The target is a DUF7668 domain-containing protein from Gammaproteobacteria, or possibly one domain of it: MSQNIVAVEDEHASHPIATDWRPMLAEVVERFVKGDFNLSNPVSGVLPVETDVARHNKDYVTSYGQPLASLSNEVWNSSCAQWMGTHWDIIIDLCTATDGISDLVLTGKVVNINGKAMFTVGLIYVP

The starting design is a helical minibinder of 90 residues: QDEEEEEAYEEFLEELRKFEEEMEEEIEEIDPDDPEALEELKEKLEERIKELREEIKQNSDELKRMLKFQLLKFRQKIDFYFELLEEKRQ

Here is the predicted structure of the unmutated complex.
């Protein structure tokens, strides 16, 4: 990692996603690349995926028509987090085999629980 | 440069505000039992959001992050309005 970005509790602006969160988030995306939208085996720091969320994400990616690909380092330049008072809402740009960085995003939330960032998987879609 | 980006951000927010007002008026007056009218409204929304998304791509990474977050929140608000409309139809 060439820079260390720390999480910022700033309700008035979005910021880059914290460097410490990126391995966990990239692992989630790797599971989705392999077709495991339910995160059948837990990912450290990631809460279980809600069934309706997993179904939506699988169906949406399928209908989008391009297979997901592993995140490039460039996604972190434009992906973002914003403090909402109790948690961060985050937006991660997703890559596809066809486009590289695509119009698809993965949304979700990060909450600090006892000093550990915990991620809740949100919806994948084109906003 | 910073002044130009601040103006671009404010202009984008004003675009969203105007768009929201237009959509609120159309949603309030739409006949929920007219599926063709509802579909036309959704298509209009998607086209305008697509235009905004393309506009966002032409900006620096810092401005993109700000604009993307605003667009996402706007999209969530519009989805909520359509959910309310569907509840009234039922």

The site spans target strand residues C80, Q82, D89, I91, D93, T107 and Y125. Around them lie the target's A13 to P16 loop, its N77 to S79 segment, M84, D103 and the terminal V126 and P127. The binder lays helix 3 across the strands, while helix 2 meets target D103 and the chain end. All structures here are predicted, and every verdict on binding comes from scoring their interfaces, with nothing measured.

Each variant makes replacements in the template, the best design so far, which is initially the starting design.

The variant I49→L/R53→N/R65→L/L72→P is far less likely to bind, by the model, and has no reliable pose. In the template, I49 grazes target P127, R53 pairs with target D103, R65 lies along target P16 and S78 to C80, and L72 covers the patch around target I91. Proline probably distorts helix 3, but losing two arginines could matter as much.

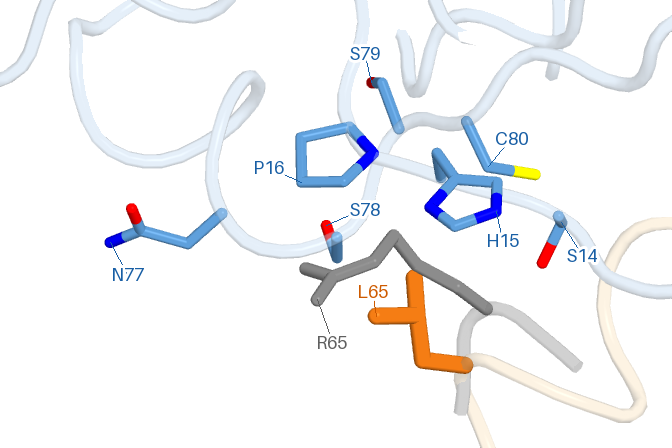
R65→L is shown with the old side chain gray, the new one orange, and target S14 to P16 and N77 to C80 blue. In every panel, a dashed line is a polar contact in that particular model; the description keeps to bonds found in a majority of the models.

M66→Q is computed to be favorable. Methionine contributes only a hydrogen bond from its backbone to target S14. Glutamine keeps that bond, adds one to the backbone of S14, and rests against target A13 and S14. An amide seems well suited to the exposed peptide groups of this loop. Q66 enters the template.

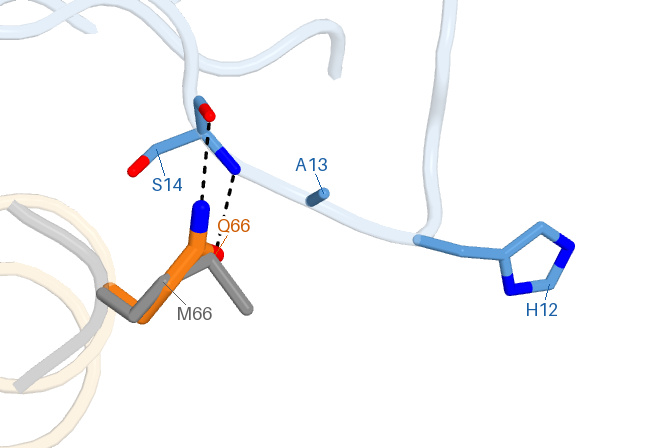
M66→Q appears beside target H12, A13 and S14.

D61→E underperforms the template in silico. Aspartate sits against target N77, whereas glutamate only brushes N77 and S78, and binder R65 loses its packing against target S79. Since the charge is unchanged, the extra methylene is the likely source of a poorer fit. D61 stays.

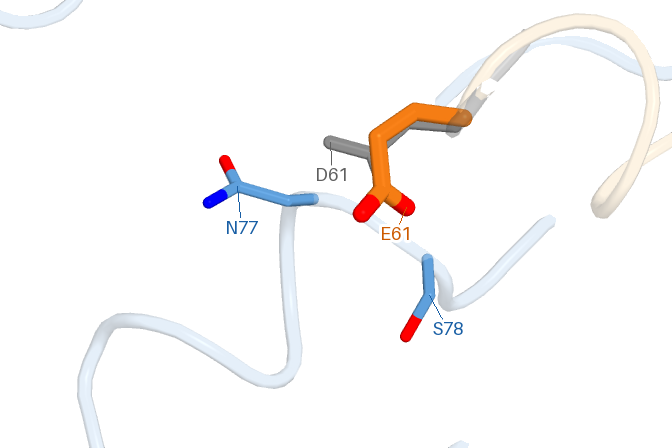
D61→E is drawn with target N77 and S78.

With K57→E/K68→F/F69→Y/K73→E, the design is greatly inferior by the score, and its placement is uncertain. The template's K57, K68 and K73 form salt bridges with target D103, D93 and D89, respectively. All three positive charges disappear, two becoming negative, which plausibly repels this acidic surface. The hydroxyl added at binder position 69 cannot be judged separately.

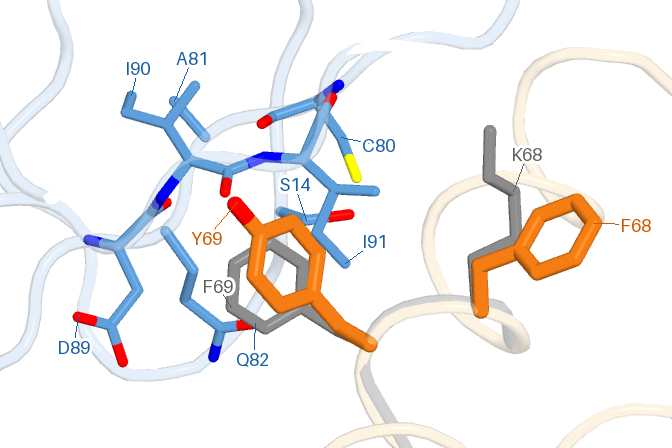
F69→Y and K68→F are laid onto the template's pose near target S14, C80 to Q82 and D89 to I91.

Y9→F leaves the score essentially unchanged. This position is on binder helix 1, and neither ring makes lasting contact with the target, so the hydroxyl appears to matter little to the interface. The template keeps Y9.

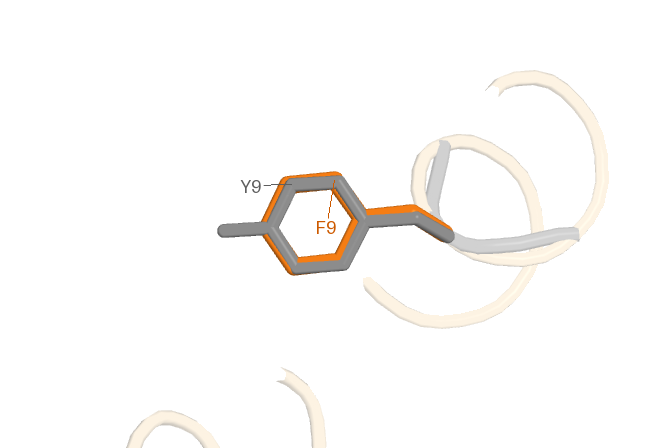
Y9→F is shown with no target residue near enough to draw.

The pair K68→I/L72→Y is computed to be strongly unfavorable. Isoleucine reaches target P127 but gives up lysine's bonds to target D93 and S78. Tyrosine retains leucine's contacts with target I91 and T107, while trading Y125 and P127 for D89. Binder R53 and R75 gain packing, but the backbone of Q66 loses its bond to target S14. Perhaps the bulky ring shifts a helix already deprived of a salt bridge.

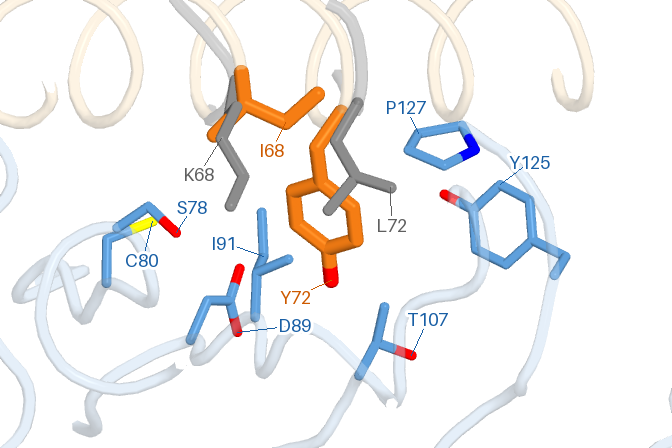
L72→Y and K68→I appear among target S78, C80, D89, I91, T107, Y125 and P127.

K57→R, on helix 2, is inferior by the score. Both side chains form a salt bridge with target D103, and binder E54 is no longer close to that like charge, which should if anything help. The contacts do not explain this result, and K57 remains.

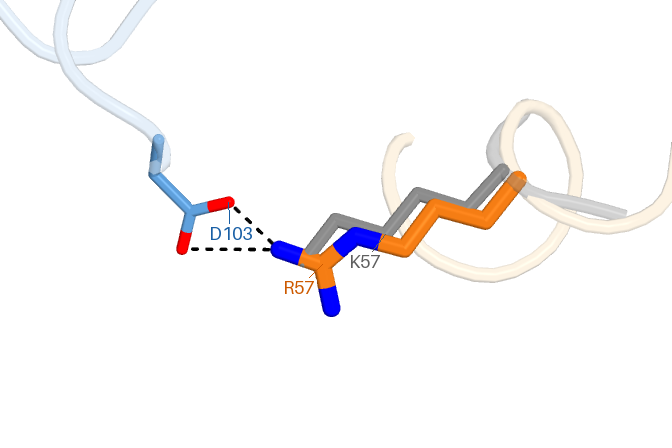
K57→R is shown with target D103.

R65→F/F69→N underperforms by a wide margin in silico, yielding no trustworthy complex. In the template, R65 donates a hydrogen bond to the backbone of target N77, and F69 lies against target S14, Q82 and D89. A phenyl ring cannot supply that bond, and asparagine offers little nonpolar surface. Either loss could contribute.

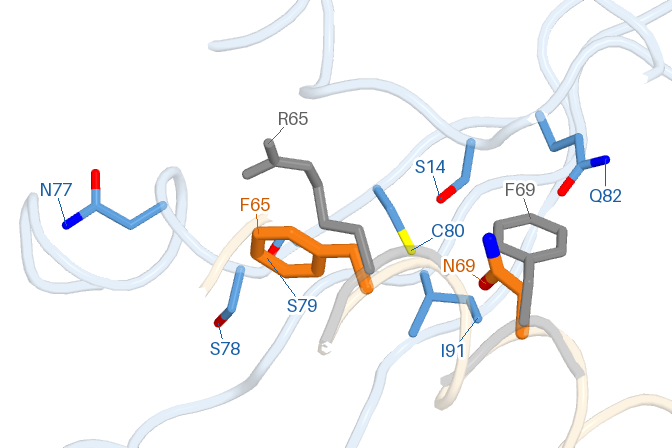
R65→F and F69→N are overlaid on the template's pose with target S14, N77 to C80, Q82 and I91.

After E54→D, the design is about as likely to bind as the template, by the model. Glutamate on helix 2 lies near the like charge of target D103, while the shorter aspartate has no persistent contact. Any repulsion relieved seems minor, and E54 is retained.

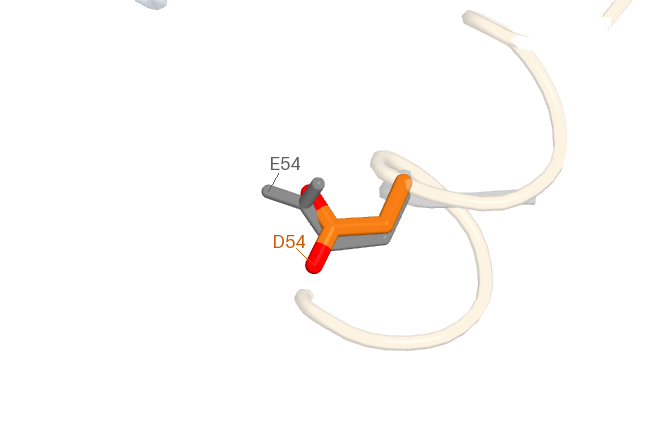
E54→D is drawn with no target residue in range.

K64→A/R65→G/F69→T/L71→H is far inferior by the score, and the model cannot place it with confidence. Template residues K64 and L71 only skim target S78 and P127, respectively, whereas R65 and F69 pack broadly. Shrinking those two side chains is a plausible cause, and glycine may also loosen helix 3, though the effects are not separated.

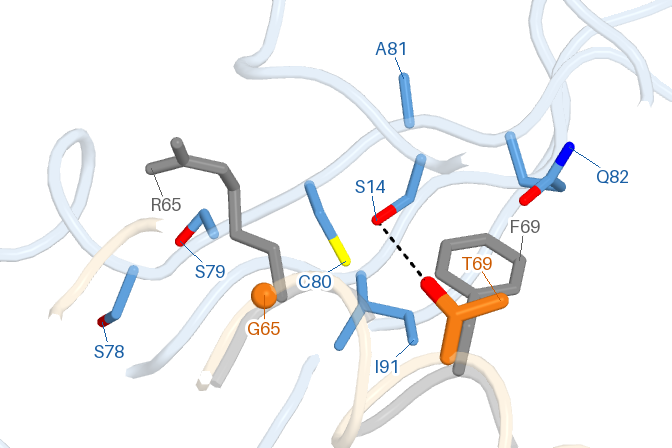
R65→G and F69→T appear with target S14, S78 to Q82 and I91.

F69→L is computed to be highly unfavorable. The phenyl ring touches target S14, Q82 and D89, but leucine reaches only Q82. A new hydrogen bond from binder K68 to target S78 does not compensate. This variant isolates position 69 and suggests that hydrophobicity is not enough: the surface seems to need the breadth of the ring.

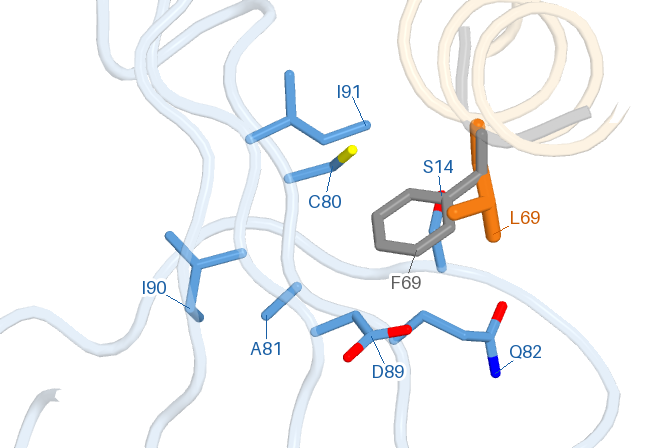
F69→L is shown against target S14, C80 to Q82 and D89 to I91.

On its own, K68→I makes the design less likely to bind, by the model. The salt bridge to target D93 and the hydrogen bond to the backbone of target S78 give way to packing against target I91 and P127. Binder L71 also settles onto P127, while binder L72 loses target T107. The added nonpolar contact apparently cannot repay the polar bonds, so K68 stays.

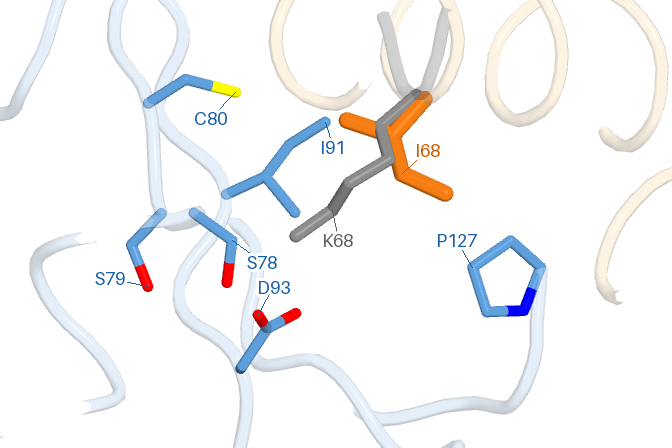
K68→I is drawn among target S78 to C80, I91, D93 and P127.

The combination K57→H/D61→N/R65→E/R75→L underperforms severely in silico, with no dependable pose. It removes the lysine paired with target D103, the arginine along target S78 to C80 and the arginine on target P127, and neutralizes the aspartate beside target N77. Losing three positive side chains probably suits this acidic site poorly, but no single replacement can be blamed.

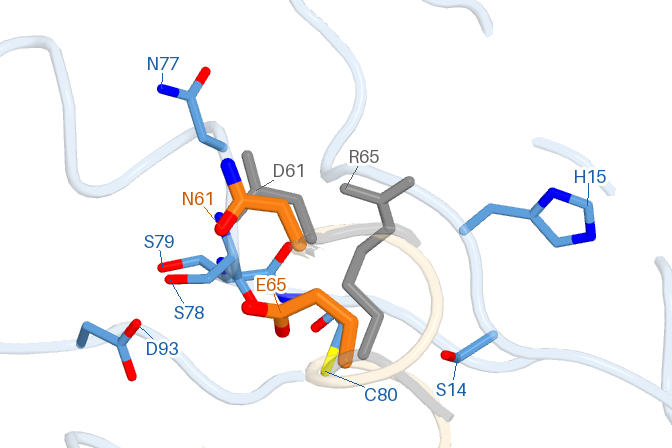
R65→E and D61→N are set on the template's pose beside target S14, H15, N77 to C80 and D93.

By the model, K57→N/F69→T is much less likely to bind, and no clear docking emerges. Asparagine cannot reproduce the salt bridge to target D103, and threonine is probably too small to span target S14, Q82 and D89. This agrees with the cost of removing the ring alone.

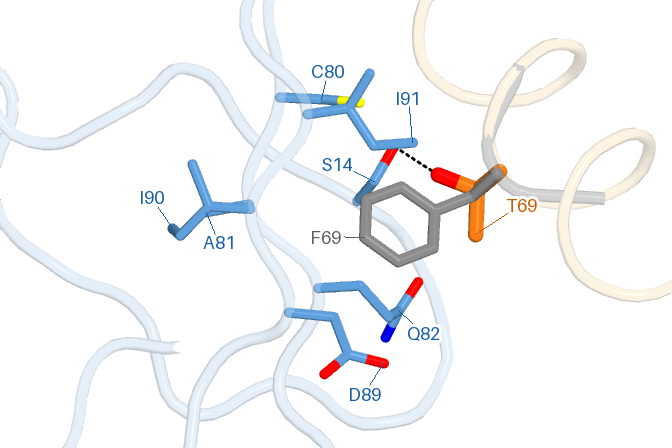
F69→T appears near target S14, C80 to Q82 and D89 to I91.

I49→L/K57→L/Q66→L/R75→K is computed to be very unfavorable, and its bound arrangement is unresolved. The replacements at 49 and 75, both near target P127, are chemically mild. Those at 57 and 66 remove the charge facing target D103 and the amide facing target S14, making them the likelier, though unproven, causes.

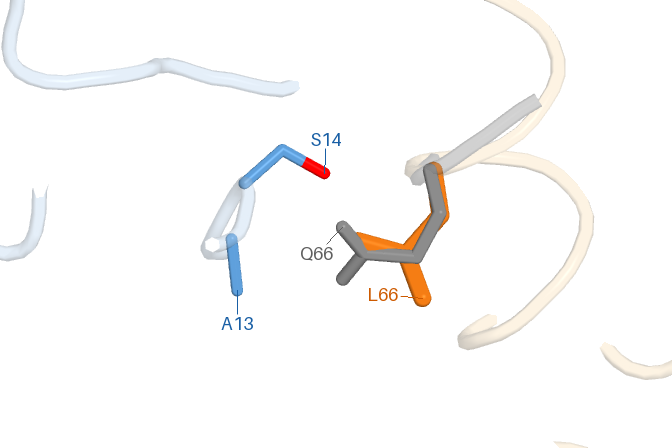
Q66→L is shown next to target A13 and S14.

I49→L/D61→N outperforms the template in silico. The local contacts hardly change: L49 still grazes target P127, and N61 rests on target N77 as aspartate did. Elsewhere, binder R75 gains a hydrogen bond to the backbone of target V126. Shedding a negative charge without lengthening the side chain may help, but neither replacement is tested alone. Both join the template. Each also occurs in an earlier, much poorer variant, so a poor combination need not condemn all its members.

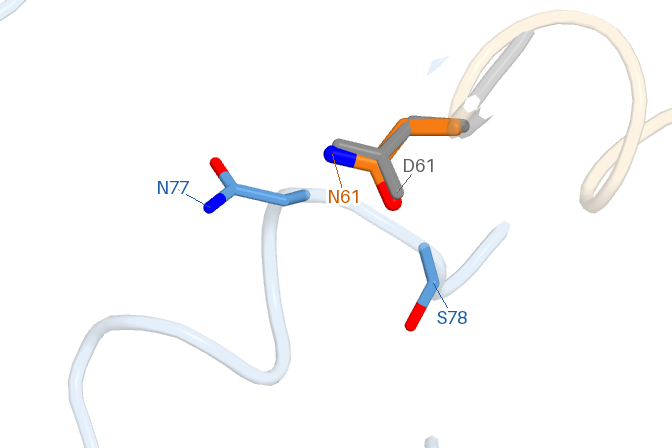
D61→N is drawn beside target N77 and S78.

Q66→L/R75→E is markedly inferior by the score and gives no convincing pose. Leucine lacks the amide that bonds to the backbone of target S14. Glutamate cannot donate arginine's hydrogen bond to target V126, and it may be repelled by the nearby end of the target chain. The template keeps Q66 and R75.

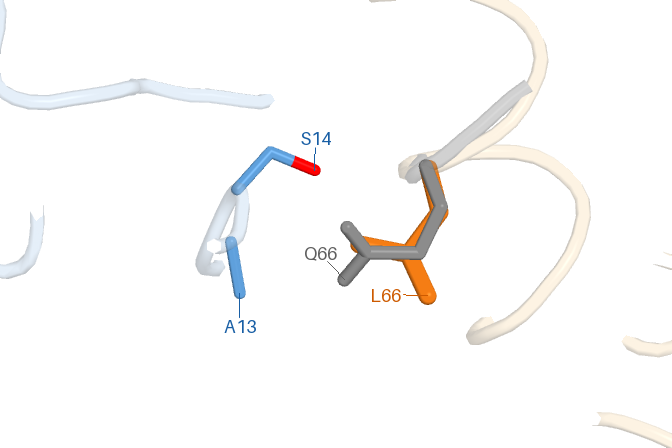
Q66→L is placed on the template's pose with target A13 and S14.

A8→I/E20→G/R48→E/L72→V is superior by the score. Positions 8 and 20 on helix 1 and 48 on helix 2 have no stable target contact before or after. Valine keeps leucine's contacts with target I91 and P127 but releases T107 and Y125, while binder K68 gains packing on target I91 and binder L71 on target P127. A smaller side chain may let helix 3 settle closer, although the other replacements could contribute. All four are carried forward.

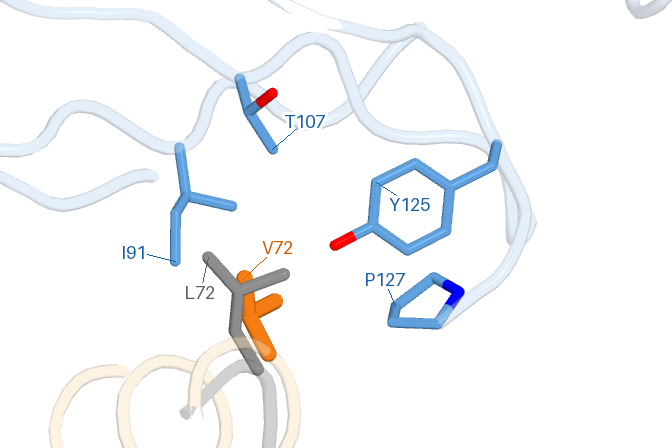
L72→V appears among target I91, T107, Y125 and P127.

This last template is the best design overall, far superior to the start by the score, and its interface is confidently predicted. It carries A8→I/E20→G/R48→E/I49→L/D61→N/M66→Q/L72→V.

Its sequence is: QDEEEEEIYEEFLEELRKFGEEMEEEIEEIDPDDPEALEELKEKLEEELKELREEIKQNSNELKRQLKFQLVKFRQKIDFYFELLEEKRQ

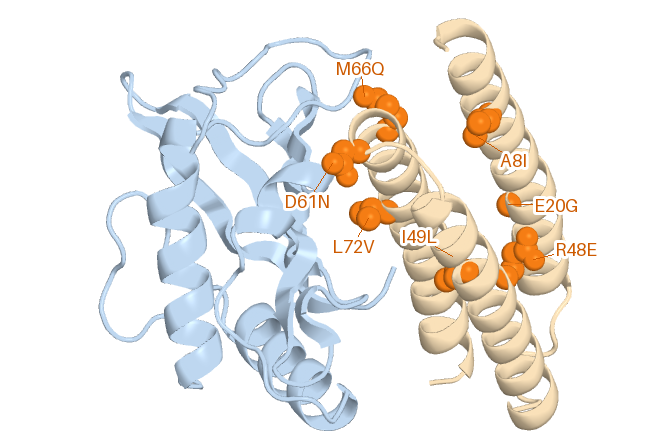
The whole final complex shows the target in pale blue and the binder in pale orange, with side chains that differ from the start as orange spheres.

Against this target, the predictions favor a helix with a nonpolar center and polar, largely positive flanks. At the center, binder position 69 calls for phenylalanine, which finally lies over target Q82, M84 and I91. Position 72 suits a modest aliphatic side chain, valine or leucine, against target I91 and P127, with binder L49 and L71 also meeting P127.

On the flanks, the favored design has lysines at 57, 68 and 73 facing target D103, D93 and D89; single replacements support the first two. Glutamine is favored at 66 for the backbone of target S14, and a short polar side chain at 61 beside target N77. Arginines at 65 and 75 bond to the backbone of target N77 and V126, though they are changed only in combinations.

The predictions argue against shrinking F69, trading K68 for nonpolar packing, and placing arginine at 57 or glutamate at 61. With less certainty about individual causes, they also disfavor proline or tyrosine at 72, leucine at 66, and acids in place of the interface lysines and arginines.